# Mutating a nanobody against a HAD-IA family hydrolase

The target is a HAD-IA family hydrolase from Actinomycetes.

Target sequence: MTGAAPDLRVTGVSPEAVVFDCDGVLVDSEPLSNAIFAQVITEEGLLTTFEDSVRLYLGRSNAESAAQIEAALGRPLRTDLIGEYERRAAAAFCKELTAVPGVRELLDELAAAGTPRCVASSGTPEEIALRLEITRLGHYFGDHVYSASMVPRGKPEPELFLHAAAQLGVDPAQCVLIEDSRYGVRGGKAAGMTVIGMAALVSAEDLRAAGADHVVDEMPQVRKLLGL

Starting nanobody, numbered sequentially along the chain: QVQLQESGGGLVQAGGSLRLSCAVSGITSSDYDVYWYRQAPGKQRELVAIIEDDGYTDYADSAKGRFTISRDNTKNTVYLQMDNLKPEDTAVYYCNAFWRRAGYWGQGTQVTVSS

Folding the sequences together gives this model.
């Protein structure tokens, strides 16, 4: 069945590995995350809507976001903004976080096919671990979970994705990245990967403009593109 | 060394237009983002428009469909075209550049929309 569909993959070749973003791709965290992030930034003194948070911070690490917030304020943070965000987000995720619909089925199929896979996320190792624990997805990845904290520069720089490919022992050109952020799409293309954009909070048009090779809005479409 | 200078503000009747400029000096590359913010008396500063180094643009809901952000990298200048202005658009408008993890503000330019 692989390669039979007139899909957008390289002719006659399945990916050697699949790289997953975490938030918005594996776990349906971004609505909660951005609502909370907008609240804590506004409490710090920079008026920020949910939509502003999506526009400015979705896909960035907490460290990069904090630098940008301080730049916009013109001063250092007065509060432990990131710590307060993390506390509120953890509580909300423990109560409400679910896997992205269809992702478990995709992961089952990749595991059955023996296709290497990993997580590459802007979150800290602790944040990623919590999300995977709550949604029971961690067993699909084993030790192949990579954080922006492991590289000098996170998304949109390619280093996180180059690191992930190196750890898997796969040429980046043979990897497919699944991403929901403009910064992740840019980083993946800069790393030489094929990128599937998941349109949800970020529009299909913005993901395409960032360089996504394909854009979809549900996991069954990803399965089709991979010939599963 | 990095300086931002806003211009183009003024008094305009409701329904009118203004074009704001933000001239950036001290950065010779194009690898910076620019944000327009505004602040009305007694209110918090709020985002109006985004233009990133790769040309991505976006707008706050209050600005969508009425404002257009653009940049001319040969002049190192960012523009905010404001059409169909309303009294609630009255504010000081500031540009903010984000470059290499540091932020730079201009002095602001007053926009006043009379009813």
């Amino acid at each position: 069945m692989t390669g039979a569909a007139p899909d957008l993959r390289v002719t006659g070749v399945s990916p050697e590995a699949v790289v997953f973003d975490c938030d918005g791709v594996l776990v349906d965290s971004e609505p909660l995350s951005n609502a909370i992030f907008a609240q804590v930034i506004t409490e710090e003194g920079l008026l920020t809507t949910f939509e502003d948070s999506v526009r400015l911070y979705l896909g960035r690490s907490n460290a990069e976001s904090a630098a940008q917030i301080e730049a916009a304020l013109g001063r250092p943070l007065r509060t432990d903004l990131i710590g307060e965000y993390e506390r509120r987000a953890a509580a909300a995720f423990c109560k409400e976080l679910t896997a992205v619909p269809g992702v478990r089925e995709l992961l089952d199929e990749l595991a059955a096919a023996g296709t290497p896979r990993c997580v590459a996320s802007s979150g800290t190792p602790e944040e990623i671990a919590l999300r995977l624990e709550i949604t029971r997805l961690g067993h699909y990845f084993g030790d192949h979970v990579y954080s922006a904290s492991m590289v000098p520069r996170g998304k949109p720089e390619p280093e996180l994705f180059l690191h992930a490919a190196a750890q898997l022992g796969v040429d980046p050109a043979q990897c497919v990245l699944i991403e929901d952020s403009r910064y992740g799409v840019r980083g993946g293309k800069a790393a030489g990967m094929t990128v599937i954009g998941m349109a949800a909070l970020v529009s299909a048009e913005d993901l395409r403009a960032a360089g996504a090779d394909h854009v979809v809005d549900e996991m069954p479409q990803v399965r089709k593109l991979l010939g599963l | 060394q990095v300086q931002l200078q806003e211009s183009g503000g003024g008094l305009v009747q409701a329904g009118g237009s203004l074009r704001l400029s933000c001239a950036v000096s001290g950065i010779t590359s194009s690898d910076y983002d620019v944000y327009w913010y505004r602040q009305a008396p007694g209110k918090q500063r709020e985002l109006v428009a985004i233009i990133e180094d790769d040309g991505y643009t976006d707008y706050a809901d209050s600005a969508k469909g009425r404002f257009t952000i653009s940049r001319d990298n040969t002049k190192n200048t960012v523009y905010l075209q404001m059409d169909n202005l309303k009294p609630e658009d009255t504010a000081v408008y500031y540009c903010n550049a984000f470059w290499r993890r540091a932020g730079y503000w201009g002095q602001g330019t007053q926009v006043t929309v009379s009813s």

All structures and effects on binding here are computed predictions, so treat them as reasonable guesses rather than measurements.

## Design 1: R101V and G103N

With R101V and G103N together in CDR3, predicted binding suffers badly. In the starting binder, R101 forms a salt bridge with target E64, while G103 just grazes target A71. The variant cannot be placed reliably on the target. Losing the charge or crowding the glycine's position could be responsible, but this design cannot separate them. The starting sequence remains the baseline.

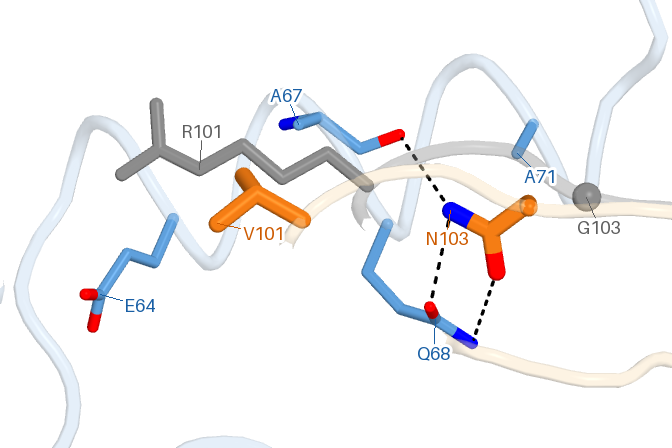
G103N and R101V, with old side chains in gray, new ones in orange, and target E64, A67, Q68 and A71 in blue. Each close-up shows one of several predicted models, with close polar atoms joined by dashes; the text follows the consensus of the predictions, so the two can differ.

## Design 2: Y56E

All told, the Y56E variant is predicted to bind far more weakly. The CDR2 tyrosine rests against target R182 and D206, and with glutamate no convincing binding arrangement emerges. An acid might look like a good partner for R182, but it gives up the ring's broad surface and may be repelled by D206.

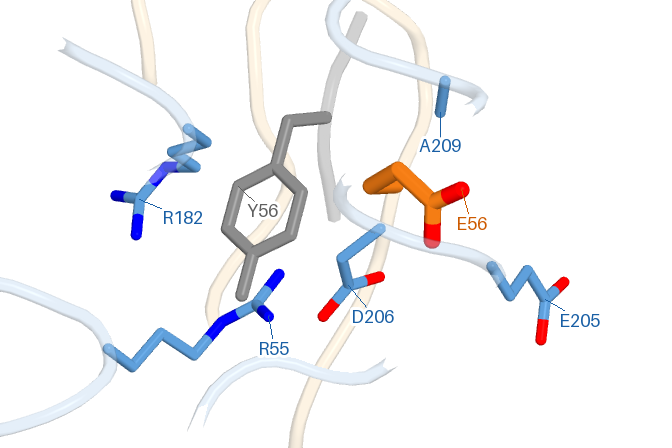
Y56E with target R55, R182, E205 and D206.

## Design 3: I50W

Here the mutation is I50W, and the result is a much looser predicted binder than the baseline. Either side chain at this CDR2 position meets target R55 and L56. With tryptophan, binder Y37 reaches target A72, but binder L47 leaves target D52 and binder D61 loses its salt bridge to target R55. The bulkier ring probably upsets the neighboring framework's fit.

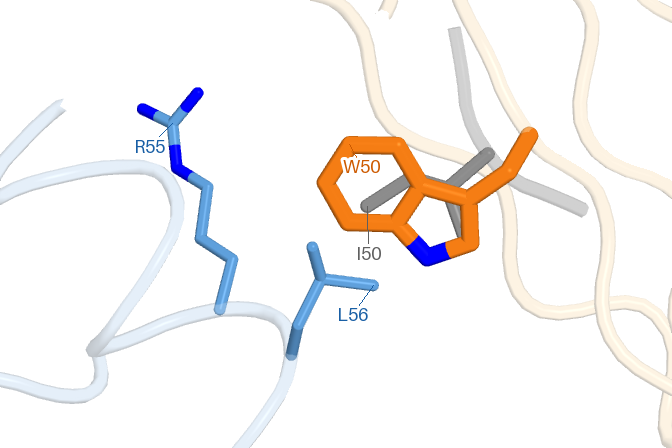
I50W beside target R55 and L56.

## Design 4: D53T

D53T is roughly binding-neutral in the prediction. This CDR2 aspartate pairs with target R186, whereas threonine finds no lasting partner. That salt bridge seems dispensable, perhaps because binder D54 also engages the same arginine. The baseline keeps D53.

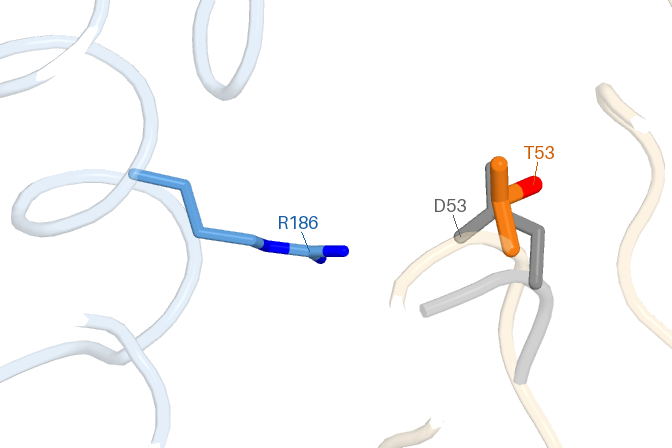
D53T with target R186.

## Design 5: Y56E and R101T

When Y56E is combined with R101T, modelled binding suffers heavily. The pair removes both the CDR2 ring lying on target R182 and D206 and the CDR3 charge paired with target E64, leaving no dependable model of the complex. Y56E is already very damaging alone, so this says little about R101T.

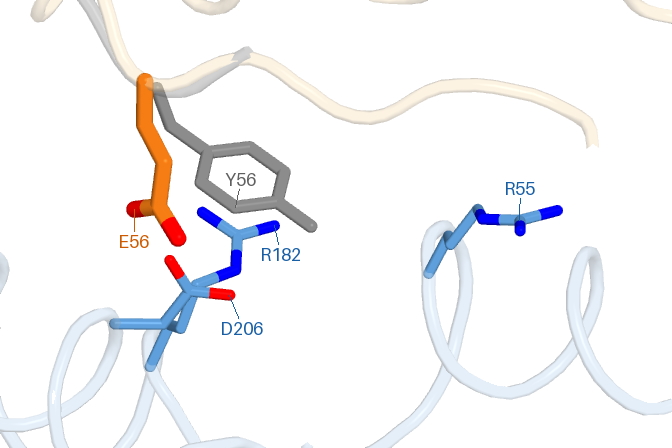
Y56E, with the variant laid onto the earlier design's pose, near target R55, R182 and D206.

## Design 6: D33E

Overall, the D33E variant is expected to bind more weakly. In CDR1, D33 only brushes target R60, and the longer glutamate reaches it to form a salt bridge. That looks favorable, so the contacts don't explain the decline.

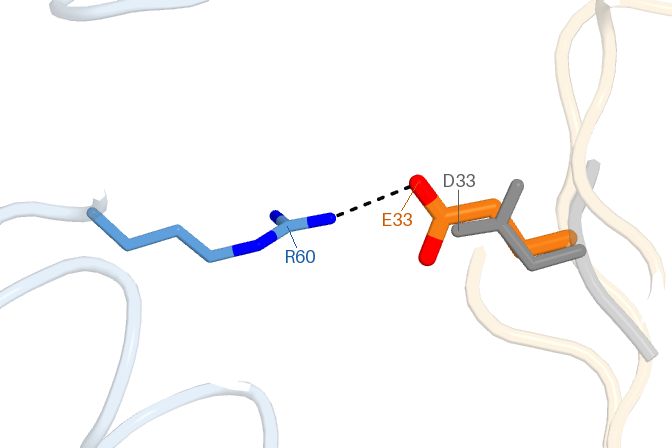
D33E beside target R60.

## Design 7: D33N and Y56F

This design pairs D33N with Y56F, and it comes out as a tighter predicted binder than the baseline. Binder N33 stays at the edge of target R60, as the aspartate does. Binder F56 keeps a ring against target R182 but, in this model, no longer rests on D206. Elsewhere, binder N96 gains a hydrogen bond to the backbone of target A71.

The tyrosine hydroxyl appears unnecessary, though neither mutation can be credited alone. Both carry forward into the new baseline.

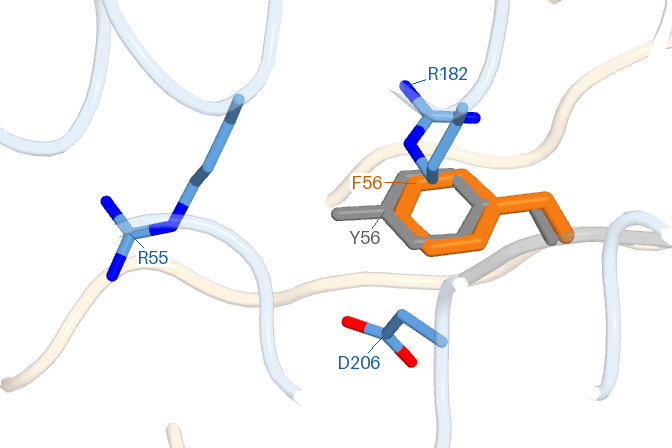
Y56F with target R55, R182 and D206.

## Design 8: R101G

R101G is a loss for predicted binding. In this baseline, the CDR3 arginine lies against target A67, which glycine hardly reaches. Arginine has a long nonpolar stem as well as a charge, and that stem may help cover the small alanine on the target helix.

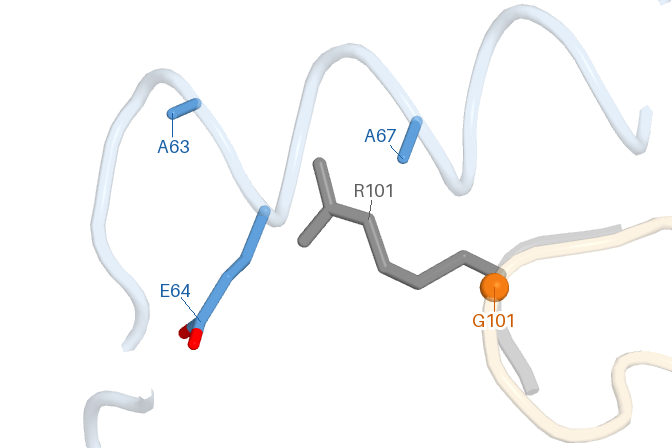
R101G near target A63, E64 and A67.

## Design 9: R101T

As for R101T, computed binding suffers. Like glycine, threonine makes only glancing contact with target A67. Since a flexible residue and a short branched one both fall behind, the likelier problem is losing arginine's reach or charge. The baseline keeps R101.

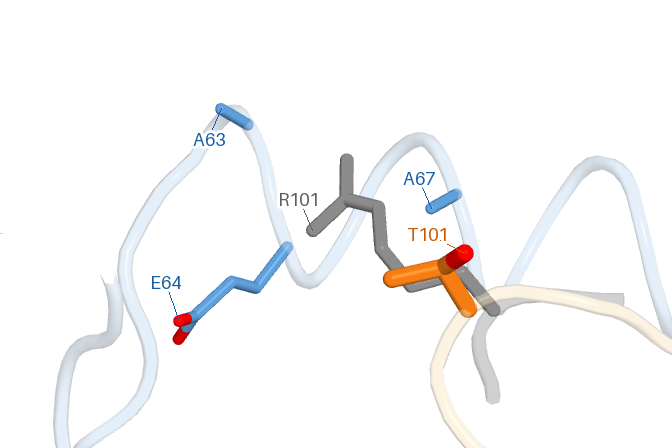
R101T near target A63, E64 and A67.

## Design 10: R100D and R101G

All told, the variant with R100D and R101G is predicted to bind more weakly. CDR3 position 100 has no consistent target partner as either residue. Binder G101 has none either, so the packing on target A67 goes, as does the hydrogen bond from binder N96 to target A71. R101G alone is also a loss, which leaves the effect of the charge reversal unclear.

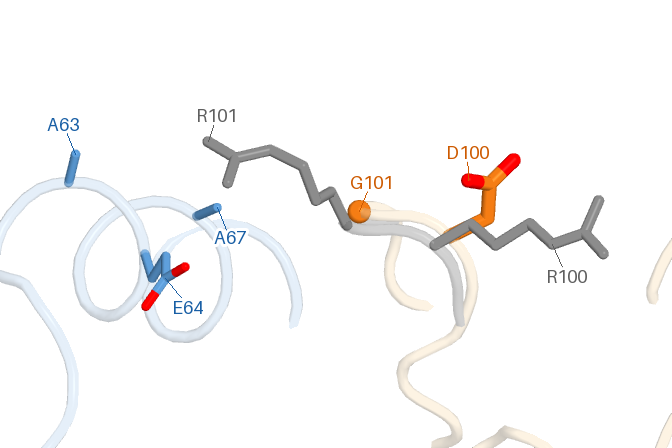
R101G and R100D with target A63, E64 and A67.

## Design 11: F98S

The mutation under test is F98S, and it gives a far looser modelled binder than the baseline. The CDR3 phenylalanine spreads over target A67, Q68 and A71, a helix face whose small alanines leave room for a ring. Serine is short and polar, and keeps no hold there. Binder R101 also comes off target A67, and new packing between binder E46 and target L47 apparently cannot compensate.

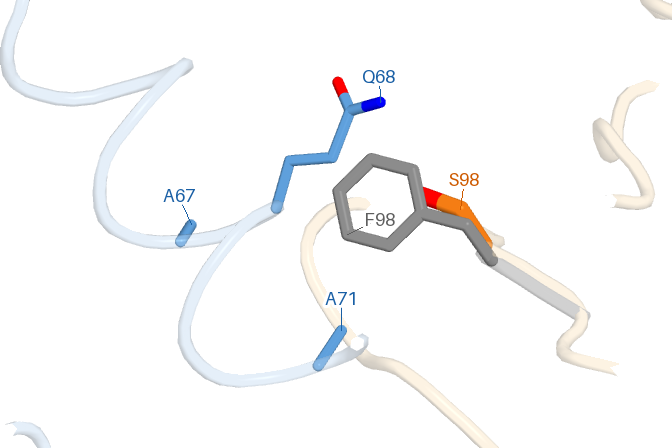
F98S with target A67, Q68 and A71.

## Design 12: G103S

G103S is a large loss for predicted binding. Serine settles against target A71, which the CDR3 glycine only skims. Meanwhile, binder N96 and F98 lose their contacts with that alanine, and binder R101 leaves target A67.

The framework does gain contacts, with binder Y37 meeting target A72 and binder Q44 meeting target T42 and G45. The loop may need glycine's small size or backbone freedom, which would also fit the result with G103N in design 1.

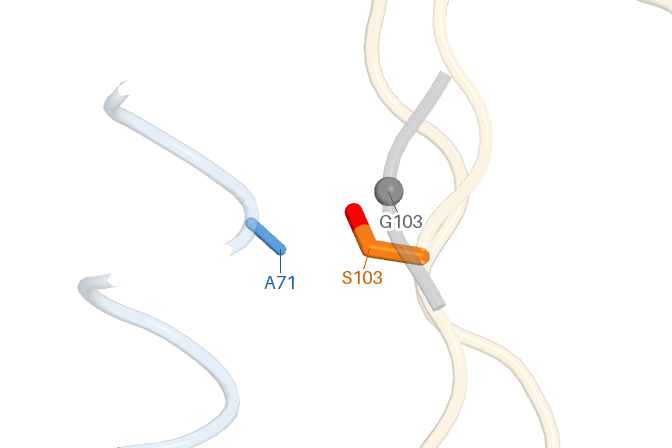
G103S beside target A71.

## Design 13: F56L

With F56L, expected binding suffers sharply. Leucine still lies against target R182, but binder E52 stops packing against target Y183. In CDR3, N96 and R101 also lose their contacts with target A71 and A67, respectively. A flat ring can stack against arginine in a way that branched leucine cannot, which may be what matters here.

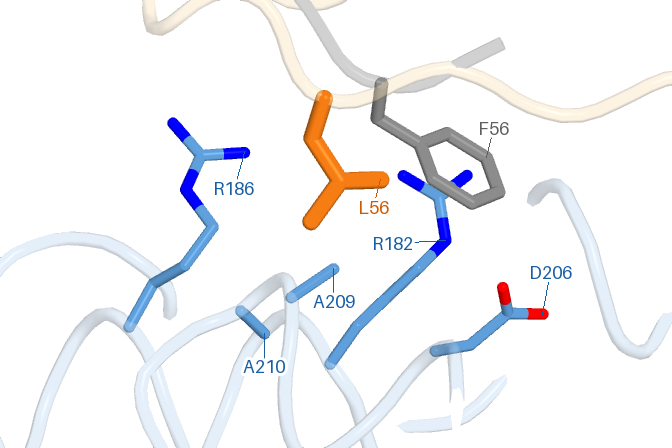
F56L among target R182, R186, D206, A209 and A210.

## Design 14: F56M

On balance, the F56M variant is computed to bind much more weakly. Methionine also reaches target R182, yet the same contacts disappear elsewhere as with leucine. Flexibility and hydrophobicity don't seem to be enough. Taken with the glutamate and tyrosine results, this suggests that binder position 56 needs an aromatic ring, and F56 stays.

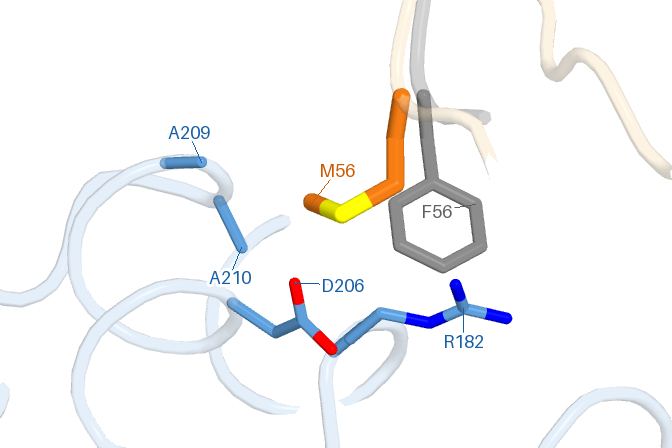
F56M among target R182, D206, A209 and A210.

## Design 15: D58S and F98I

Here D58S and F98I are evaluated together, and the predicted result is a far looser binder than the baseline. In CDR2, serine removes a possible repulsion from target D206 but gives up the packing and salt bridge with target R55. In CDR3, isoleucine keeps target Q68 and A71 but misses A67.

The nanobody also shifts on the target, and its N96 loses the hydrogen bond to target A71. Either mutation, or both, could account for the drop.

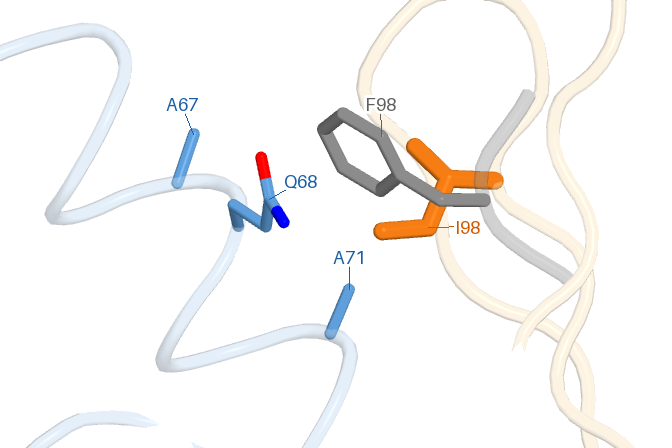
F98I with target A67, Q68 and A71.

## Design 16: W99R

W99R is a large gain for predicted binding. Neither tryptophan nor arginine holds a stable target contact at this CDR3 position, so direct contacts don't explain it. Elsewhere, binder Y35 gains packing against target Q68, and framework Y37 against target L46 and A72.

Binder N96 loses its hydrogen bond to target A71, binder F98 leaves that alanine, and binder R101 moves off target A67, now pairing with target E64. The mutation plausibly reshapes CDR3 and lets the nanobody seat differently. W99R joins the baseline.

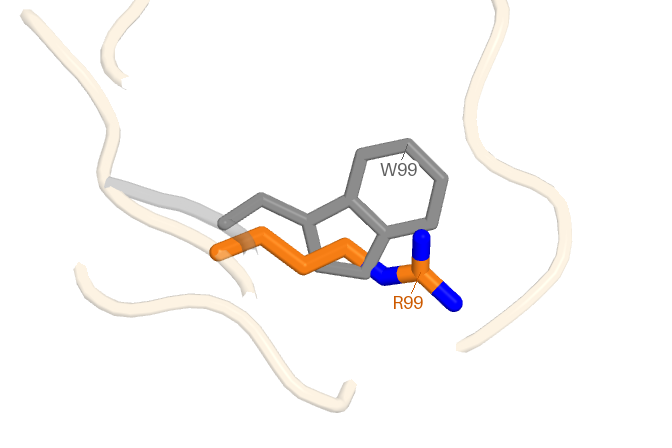
W99R, with the old binder laid onto the new pose and no target residue close enough to be drawn.

## Design 17: Y35G

In the case of Y35G, predicted binding suffers severely. This CDR1 tyrosine sits against target L56 and Q68 and also hydrogen-bonds to Q68. Glycine offers neither the ring nor the hydroxyl, and the variant's position on the target becomes uncertain. Binder Y35 looks like an anchor and is kept.

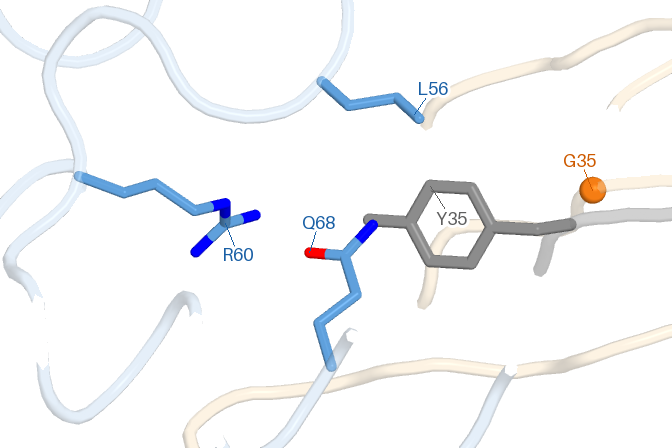
Y35G with target L56, R60 and Q68.

## What the predictions favor

The best design overall is design 16, which carries D33N, Y56F and W99R and is predicted to bind far better than the starting nanobody.

Final sequence: QVQLQESGGGLVQAGGSLRLSCAVSGITSSDYNVYWYRQAPGKQRELVAIIEDDGFTDYADSAKGRFTISRDNTKNTVYLQMDNLKPEDTAVYYCNAFRRRAGYWGQGTQVTVSS

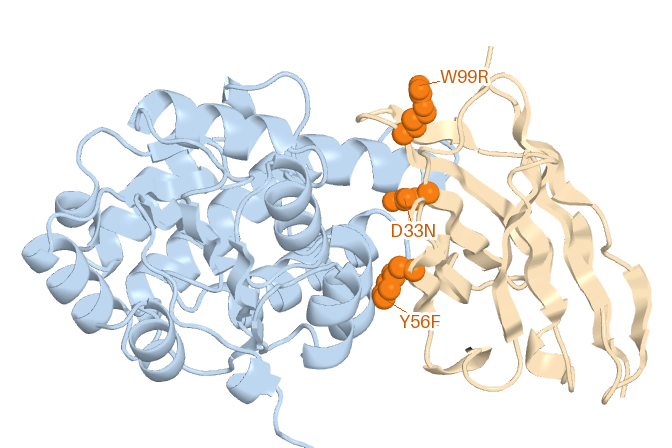
The whole final complex, with the target in pale blue, the binder in pale orange and the side chains that differ from the start as orange spheres.

The predictions favor aromatic side chains at key binder positions: Y35 against target L56 and Q68, F56 against target R182 and D206, and F98 along the target helix around A67 and Q68.

Acidic binder residues complement the target's arginines. E52, D53 and D54 face the target's R182 and R186 patch, though D53 seems replaceable, while binder D58 and D61 pair with target R55. The framework contributes too, with binder Y37 and Q44 through L47 lying against the target, although no design tests those positions.

In CDR3, the predictions prefer a long, positive side chain at 101 near target E64, glycine at 103, and arginine over tryptophan at 99, apparently for an indirect reason. They argue against stripping the binder's rings at 35 or 98, using acidic or aliphatic residues at 56, enlarging I50 to tryptophan, or lengthening position 33 to glutamate, even though that adds a salt bridge.